# Mutating a minibinder against bacterial inorganic pyrophosphatase Ppa

Target, Ppa: MITTSLEKIGNKEIAAYERPKNLRATSVPFTGSPRNHPIDTEKIQLVTDAFSRLAAYYEFRADDIAFIEELASLVDPEGEVAPMVRVWVKRSSIGLRAFPFLVDEPKMSDQES

Starting binder, 63 residues: MRREYHVLNITFSDEDLTEEEALEKAREVLAEYLRDNPNLSPVPGARLRIGPGEDAVVLVRER

Computed backbone of the complex, before any changes:
Amino acid sequence: MITTSLEKIGNKEIAAYERPKNLRATSVPFTGSPRNHPIDTEKIQLVTDAFSRLAAYYEFRADDIAFIEELASLVDPEGEVAPMVRVWVKRSSIGLRAFPFLVDEPKMSDQES
Amino acid sequence: MRREYHVLNITFSDEDLTEEEALEKAREVLAEYLRDNPNLSPVPGARLRIGPGEDAVVLVRER
């Protein structure tokens, strides 16, 4: 179903049809798996590795997105499907890229002794 | 012990901003991110940079 998991992201509908003219001149593209922001409904997260628990993601305000186009979904080895999109973010907009990761900290006392 | 770190890069969709304008906007974005993630704290010594190949803000999650 084309609208089941992607109908709205931060009050933006995802579409895979006609894009605005001159989109490349006025916007910059980013690719990933779309995700609603956990706290702010005016923001969209774009996960760069749809199947990682701690994937890097972009975060943009929905109002800064000019166009969202649907891309081919990804399928992991276990058959789980992740939607993919290209978001076109207006030039001069602010976003962030977050890269969360876990570190198994070494035994600090061993290293200091 | 397992620790969760976040490396943040503030991203602009355009390079027309002056460095001063970019830093001010980056501080606003960082402040907003920290409000949305109250269990994350900056790692001392990390520097906020704008642009490719720049140092990033490093945050750590406390329990």
């Amino acid at each position: 179903m084309i609208t089941t998991s992607l109908e709205k992201i931060g009050n933006k509908e995802i579409a895979a049809y006609e894009r605005p003219k001159n989109l490349r001149a006025t916007s910059v593209p980013f690719t990933g798996s779309p995700r609603n922001h956990p706290i702010d409904t005016e923001k969209i997260q774009l996960v760069t590795d749809a199947f990682s628990r701690l994937a890097a993601y972009y975060e943009f305000r929905a109002d800064d997105i000019a166009f969202i186009e649907e891309l081919a979904s990804l399928v992991d080895p276990e058959g789980e499907v992740a939607p993919m999109v290209r978001v076109w973010v207006k030039r001069s907009s602010i976003g962030l890229r977050a890269f969360p990761f876990l570190v198994d900290e070494p035994k600090m006392s061993d290293q200091e002794s | 012990m397992r620790r969760e770190y976040h490396v943040l890069n503030i991203t602009f969709s355009d390079e027309d901003l002056t460095e001063e304008e970019a830093l001010e906007k980056a501080r606003e974005v960082l402040a907003e991110y920290l409000r949305d993630n109250p269990n994350l704290s900056p790692v001392p010594g990390a520097r906020l940079r704008i642009g490719p190949g720049e140092d990033a803000v490093v945050l750590v999650r406390e329990r």

The site on Ppa consists mainly of strands, including the stretch from Val89 to Glu105, with nearby loop and helix residues. Nothing here has been made or tested: all structures and binding effects are computed.

Mutations are always in the binder. The starting design, which has no reliable modelled placement on Ppa, is the first lead.

## 1. Position 11

Does serine in place of Thr11, in the first strand, make a better binder than the current lead?

Prediction: No, they are on par. Ser11 forms a backbone hydrogen bond with the target's Gly95, but this brings no clear gain, and the lead stays.

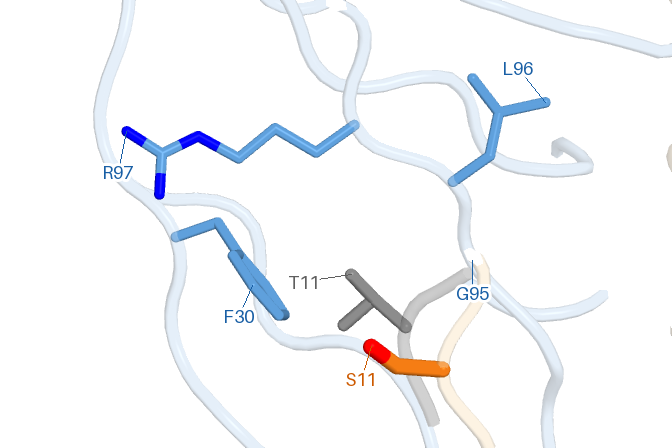
Serine in place of Thr11 near Ppa's Phe30, Gly95, Leu96 and Arg97, with the old side chain gray, the new one orange and target residues blue. Dashes in these pictures mark polar contacts in a single prediction; the text goes by what most predictions agree on, which may be fewer bonds.

## 2. Positions 2 and 32

Do lysine in place of Arg2 (first strand) and valine in place of Glu32 (first helix) reduce binding?

Prediction: Yes, they reduce it. Neither design docks convincingly, so contacts cannot explain the decline. Both mutations are dropped.

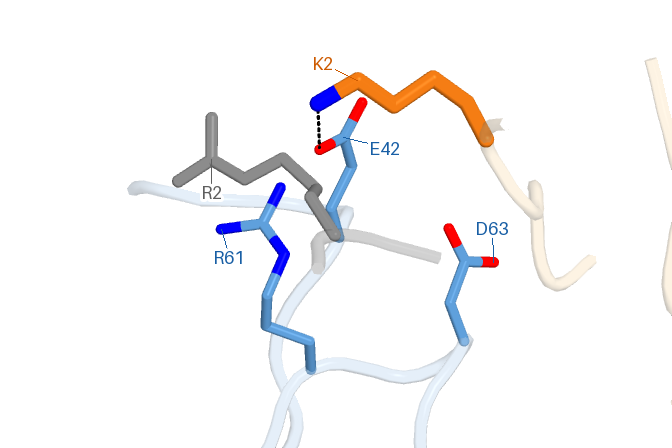
Lysine in place of Arg2, with the old binder laid onto the new pose, near Ppa's Glu42, Arg61 and Asp63.

## 3. Positions 8 and 12

Do tyrosines in place of Leu8 and Phe12, both in the first strand, favor binding or disfavor it?

Prediction: They disfavor it and are discarded. Each puts a polar hydroxyl on a hydrophobic position, but without a dependable pose the cause is unknown.

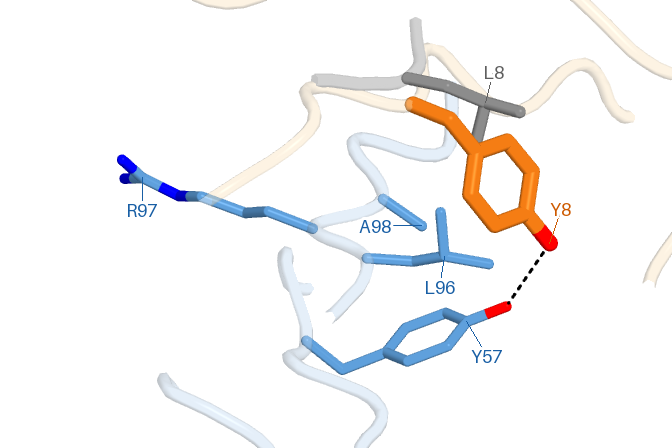
Tyrosine in place of Leu8 near Ppa's Tyr57, Leu96, Arg97 and Ala98.

## 4. Position 9

Imagine a candidate with glutamine in place of Asn9, in the first strand. How does its affinity compare with the current lead's?

Prediction: Roughly unchanged. Gln9 makes a backbone hydrogen bond with the target's Arg97 and rests against Phe99, yet the longer amide offers no clear advantage. Asn9 remains.

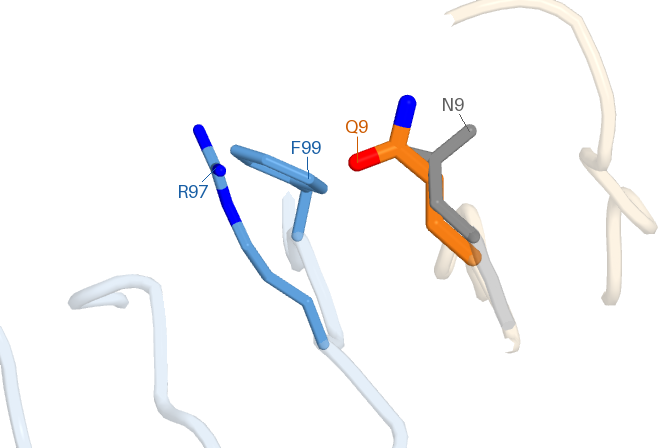
Glutamine in place of Asn9 beside Ppa's Arg97 and Phe99.

## 5. Positions 7 and 14

Do aspartate in place of Val7 (first strand) and leucine in place of Asp14 (the following loop) improve, impair or maintain binding?

Prediction: They likely impair it, and neither is kept. Aspartate generally suits strands less well than valine, but the placement stays uncertain and neither mutation can be singled out.

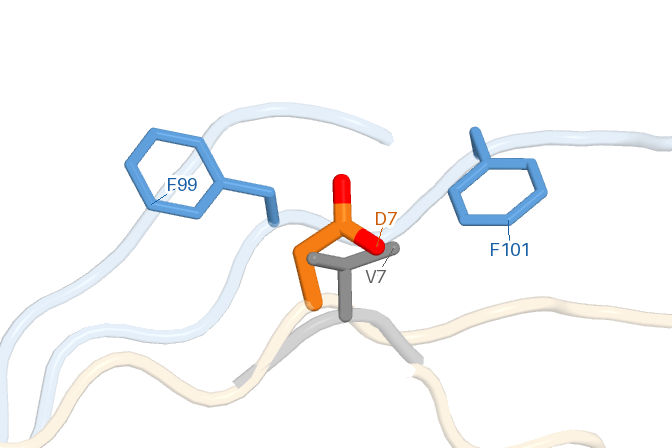
Aspartate in place of Val7 near Ppa's Phe99 and Phe101.

## 6. Positions 3 and 12

Do tyrosine in place of Arg3 and histidine in place of Phe12, both in the first strand, make a better binder?

Prediction: No, a poorer one. There is again no trustworthy interface to interpret, and the starting design still leads.

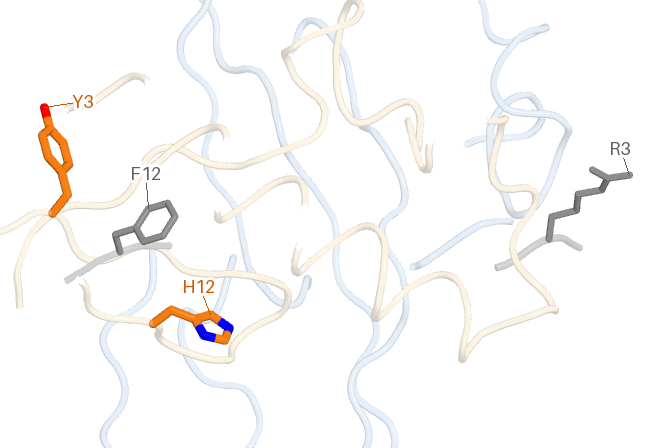
Tyrosine in place of Arg3 and histidine in place of Phe12, with the old binder laid onto the new pose and no target residue close enough to draw.

## 7. Positions 4 and 36

Do leucines in place of Glu4 (first strand) and Asp36 (first helix) reduce binding?

Prediction: No, they increase it greatly. The binder now has a well-defined pose, with Leu4 against the target's Leu102 and Leu36 against His37, Ile39, Asp40 and Lys43.

Removing two negative charges plausibly helps, since Leu102 and Ile39 offer nonpolar surface and Asp40 could repel an aspartate. The credit belongs to the pair, and this candidate becomes the current lead.

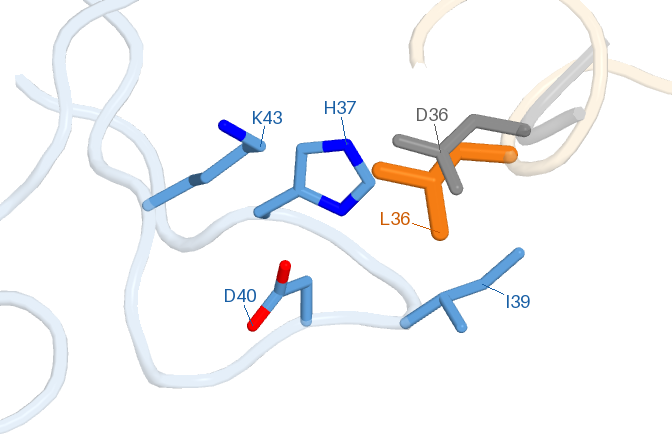
Leucine in place of Asp36 beside Ppa's His37, Ile39, Asp40 and Lys43.

## 8. Position 13

Does isoleucine in place of Ser13, at the end of the first strand, favor binding or disfavor it?

Prediction: It favors it. Serine only grazes the target's Arg91, Ser92 and Ser93. Isoleucine nestles against Val28, Phe30, Val89 and Ser93, and its backbone hydrogen-bonds to Ser92 and Ser93.

Filling this hydrophobic patch apparently outweighs a lost contact between the binder's Val29 and the target's Ile94. Ile13 is carried forward.

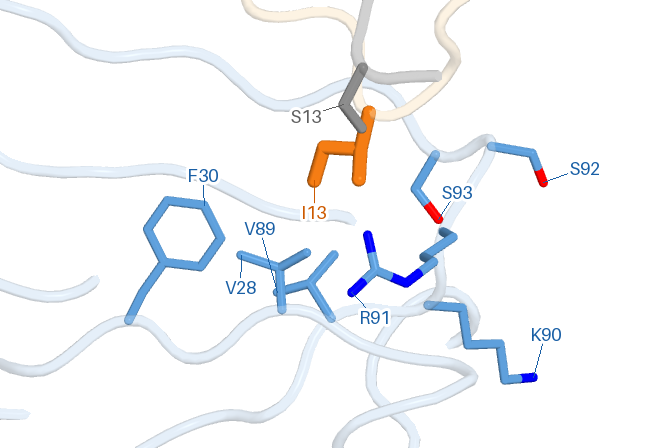
Isoleucine in place of Ser13 among Ppa's Val28, Phe30 and Val89 to Ser93.

## 9. Position 3

Imagine histidine in place of Arg3, early in the first strand. How does affinity compare?

Prediction: It is lower. Histidine keeps the backbone hydrogen bond to the target's Val103 and still touches Glu105, but arginine's salt bridge to Glu105 disappears. A shorter, mostly neutral side chain probably cannot replace that charge pairing, so Arg3 stays.

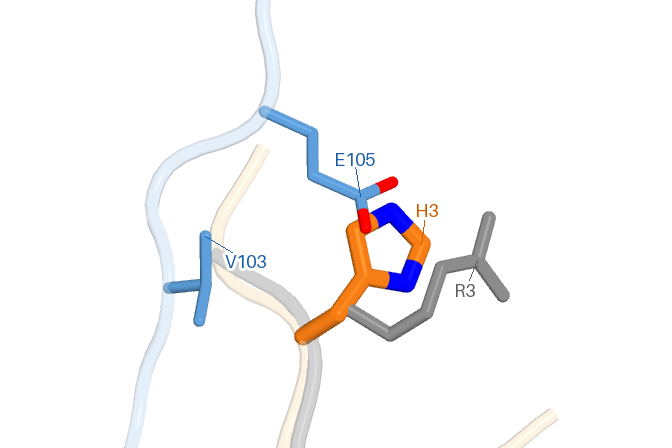
Histidine in place of Arg3 beside Ppa's Val103 and Glu105.

## 10. Position 5

Does valine in place of Tyr5, in the first strand, improve, impair or maintain binding?

Prediction: It likely impairs binding severely. Tyrosine lies against the target's Phe101 and Val103 and hydrogen-bonds to Glu105. Valine retains only the Val103 contact and the backbone bond to Phe101.

The binder's Leu59 also loses the target's Phe101, while Leu4 picks up Pro100. Uncovering the Phe101 ring may be the main cost. Tyr5 is retained.

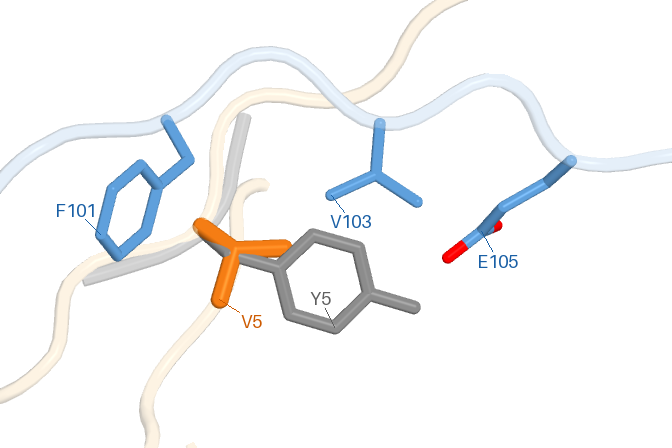
Valine in place of Tyr5 beside Ppa's Phe101, Val103 and Glu105.

## 11. Positions 11 and 14

Do leucines in place of Thr11 (first strand) and Asp14 (the following loop) make a better binder?

Prediction: Yes. Leu11 keeps threonine's backbone bond to the target's Gly95 and adds packing against Phe30, Tyr58, Gly95 and Leu96. Where Asp14 merely brushes Ser92, Leu14 settles against Thr26, Ser27, Val28 and Arg91.

Both seem to bury more nonpolar surface, though their shares are unknown. Leu14 also appears in the poorer candidate 5, with a different partner mutation and background. Both leucines join the lead.

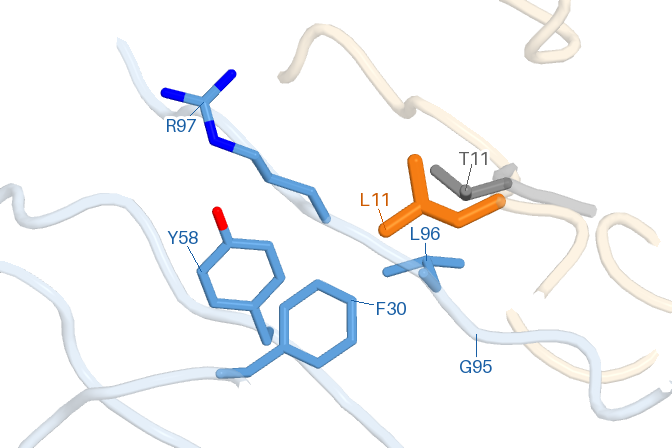
Leucine in place of Thr11 among Ppa's Phe30, Tyr58, Gly95, Leu96 and Arg97.

## 12. Positions 2 and 13

Do isoleucine in place of Arg2 and leucine in place of Ile13, at opposite ends of the first strand, reduce binding?

Prediction: Yes, they reduce it. Ile2 touches the target's Leu102 and Asp104 but cannot form arginine's salt bridge with Asp104. Leu13 keeps Phe30 and Val89 and gains Arg91, yet loses packing on Val28 and Ser93 and the backbone bond to Ser92.

The binder's Leu14 shifts too, trading packing on the target's Ser27, Val28 and Arg91 for a Ser92 contact and a backbone bond to Arg91. Either mutation could be responsible, and neither is adopted.

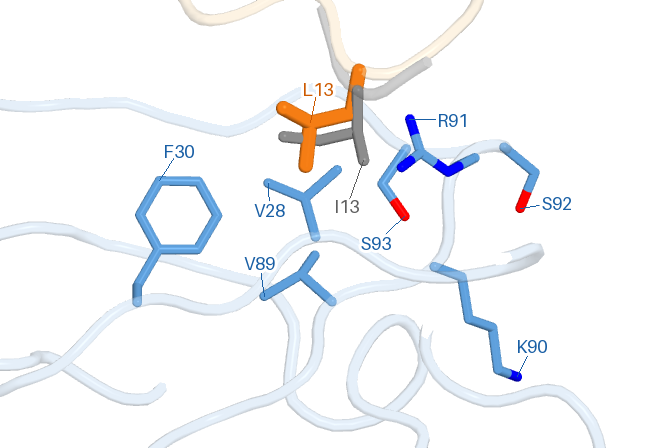
Leucine in place of Ile13 among Ppa's Val28, Phe30 and Val89 to Ser93.

## 13. Position 2

Does tyrosine in place of Arg2, early in the first strand, favor binding or disfavor it?

Prediction: It strongly disfavors it. Arginine touches the target's Leu102 and pairs with Asp104, whereas the tyrosine candidate has no reliable pose. The missing charge may contribute, but Ile2 also lacks it and still docks, so the contacts leave the size of the drop unexplained. Arg2 stays.

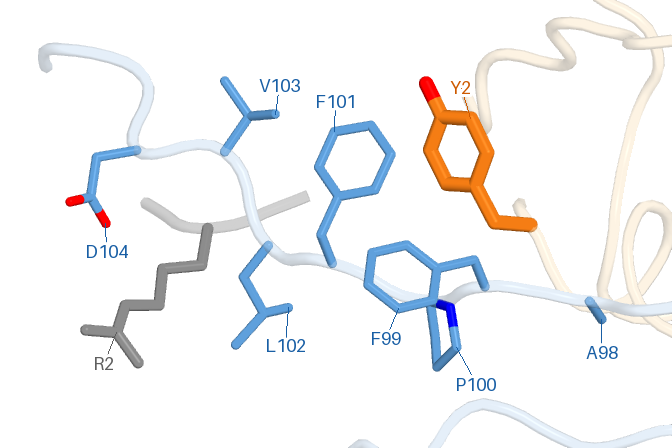
Tyrosine in place of Arg2, with the candidate laid onto the earlier design's pose, beside Ppa's Ala98 to Asp104.

## 14. Positions 13 and 59

Imagine lysine in place of Ile13 (first strand) and phenylalanine in place of Leu59 (fourth strand). How does affinity compare?

Prediction: It is much lower. Lys13 gives up isoleucine's packing and backbone bonds and only skims the target's Arg91. The binder's Leu14 loses the target's Ser27 and Val28, and its Glu15 loses Ser92.

Phe59 contacts the target's Phe101 as leucine does, so a charge at the hydrophobic patch is the likelier, though unproven, cause. Both mutations are rejected.

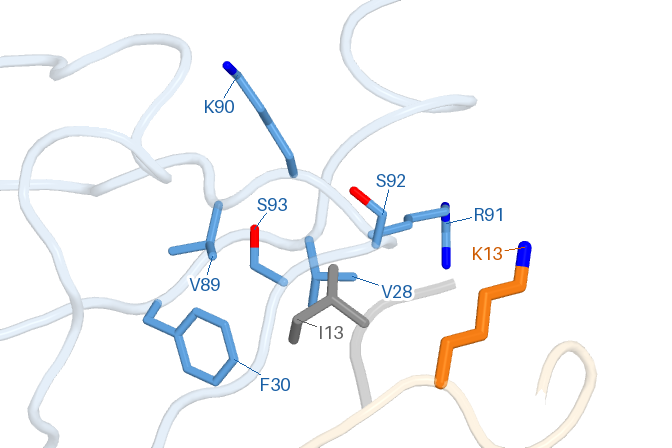
Lysine in place of Ile13 near Ppa's Val28, Phe30 and Val89 to Ser93.

## 15. Position 32

Does glutamine in place of Glu32, in the first helix, improve, impair or maintain binding?

Prediction: It likely maintains it. Glutamine removes a negative charge near the target's Asp40 and hydrogen-bonds to Lys43. These seemingly helpful changes yield no clear gain, for reasons the contacts do not reveal. Glu32 remains.

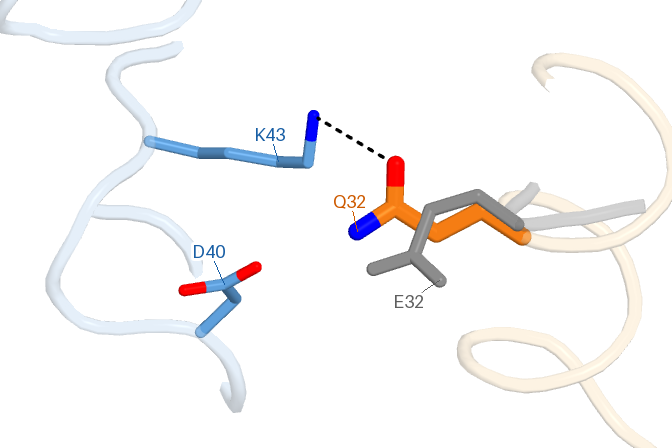
Glutamine in place of Glu32 beside Ppa's Asp40 and Lys43.

## 16. Positions 7 and 9

Do glutamate in place of Val7 and tryptophan in place of Asn9, both in the first strand, make a better binder?

Prediction: No, the candidate is on par with the lead. Glu7 loses valine's contact with the target's Phe101, Trp9 adds one with Phe99, and the backbone bonds to Phe99 and Arg97 persist. The effects may cancel or may both be small. The lead is unchanged.

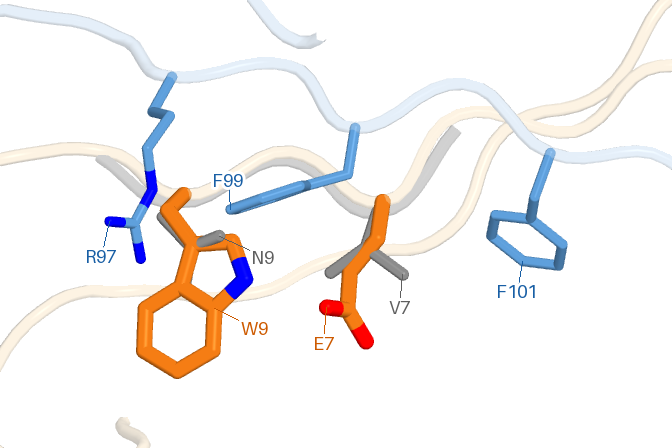
Glutamate in place of Val7 and tryptophan in place of Asn9 beside Ppa's Arg97, Phe99 and Phe101.

## The best design overall

Candidate 11, carrying Leu4, Leu11, Ile13, Leu14 and Leu36, has a confidently modelled interface and is predicted to bind far better than the starting design.

Final binder: MRRLYHVLNILFILEDLTEEEALEKAREVLAEYLRLNPNLSPVPGARLRIGPGEDAVVLVRER

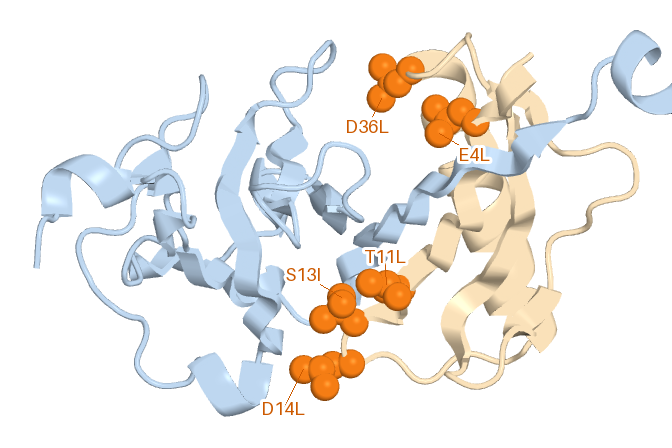
The whole final complex, with Ppa pale blue, the binder pale orange and side chains that differ from the start as orange spheres.

## What Ppa wants from a binder

The predictions favor a strand that pairs with the target from Ser92 to Glu105, with backbone hydrogen bonds from binder positions 1, 3, 5, 7, 9, 11 and 13.

At one end, they favor arginines at binder positions 2 and 3, facing Ppa's Asp104 and Glu105, and tyrosine at 5 covering its Phe101 and Val103. At the other, they favor isoleucine at 13 against Ppa's Val28, Phe30 and Val89, flanked by leucines at 11 and 14. Leucines at 4 and 36 add packing on Ppa's Leu102 and around its Ile39. Each leucine pair is supported only as a pair.

Binder positions 9 and 32 appear more tolerant. The predictions argue against replacing either arginine with an uncharged residue, shrinking Tyr5 and, less certainly, putting a charge at position 13.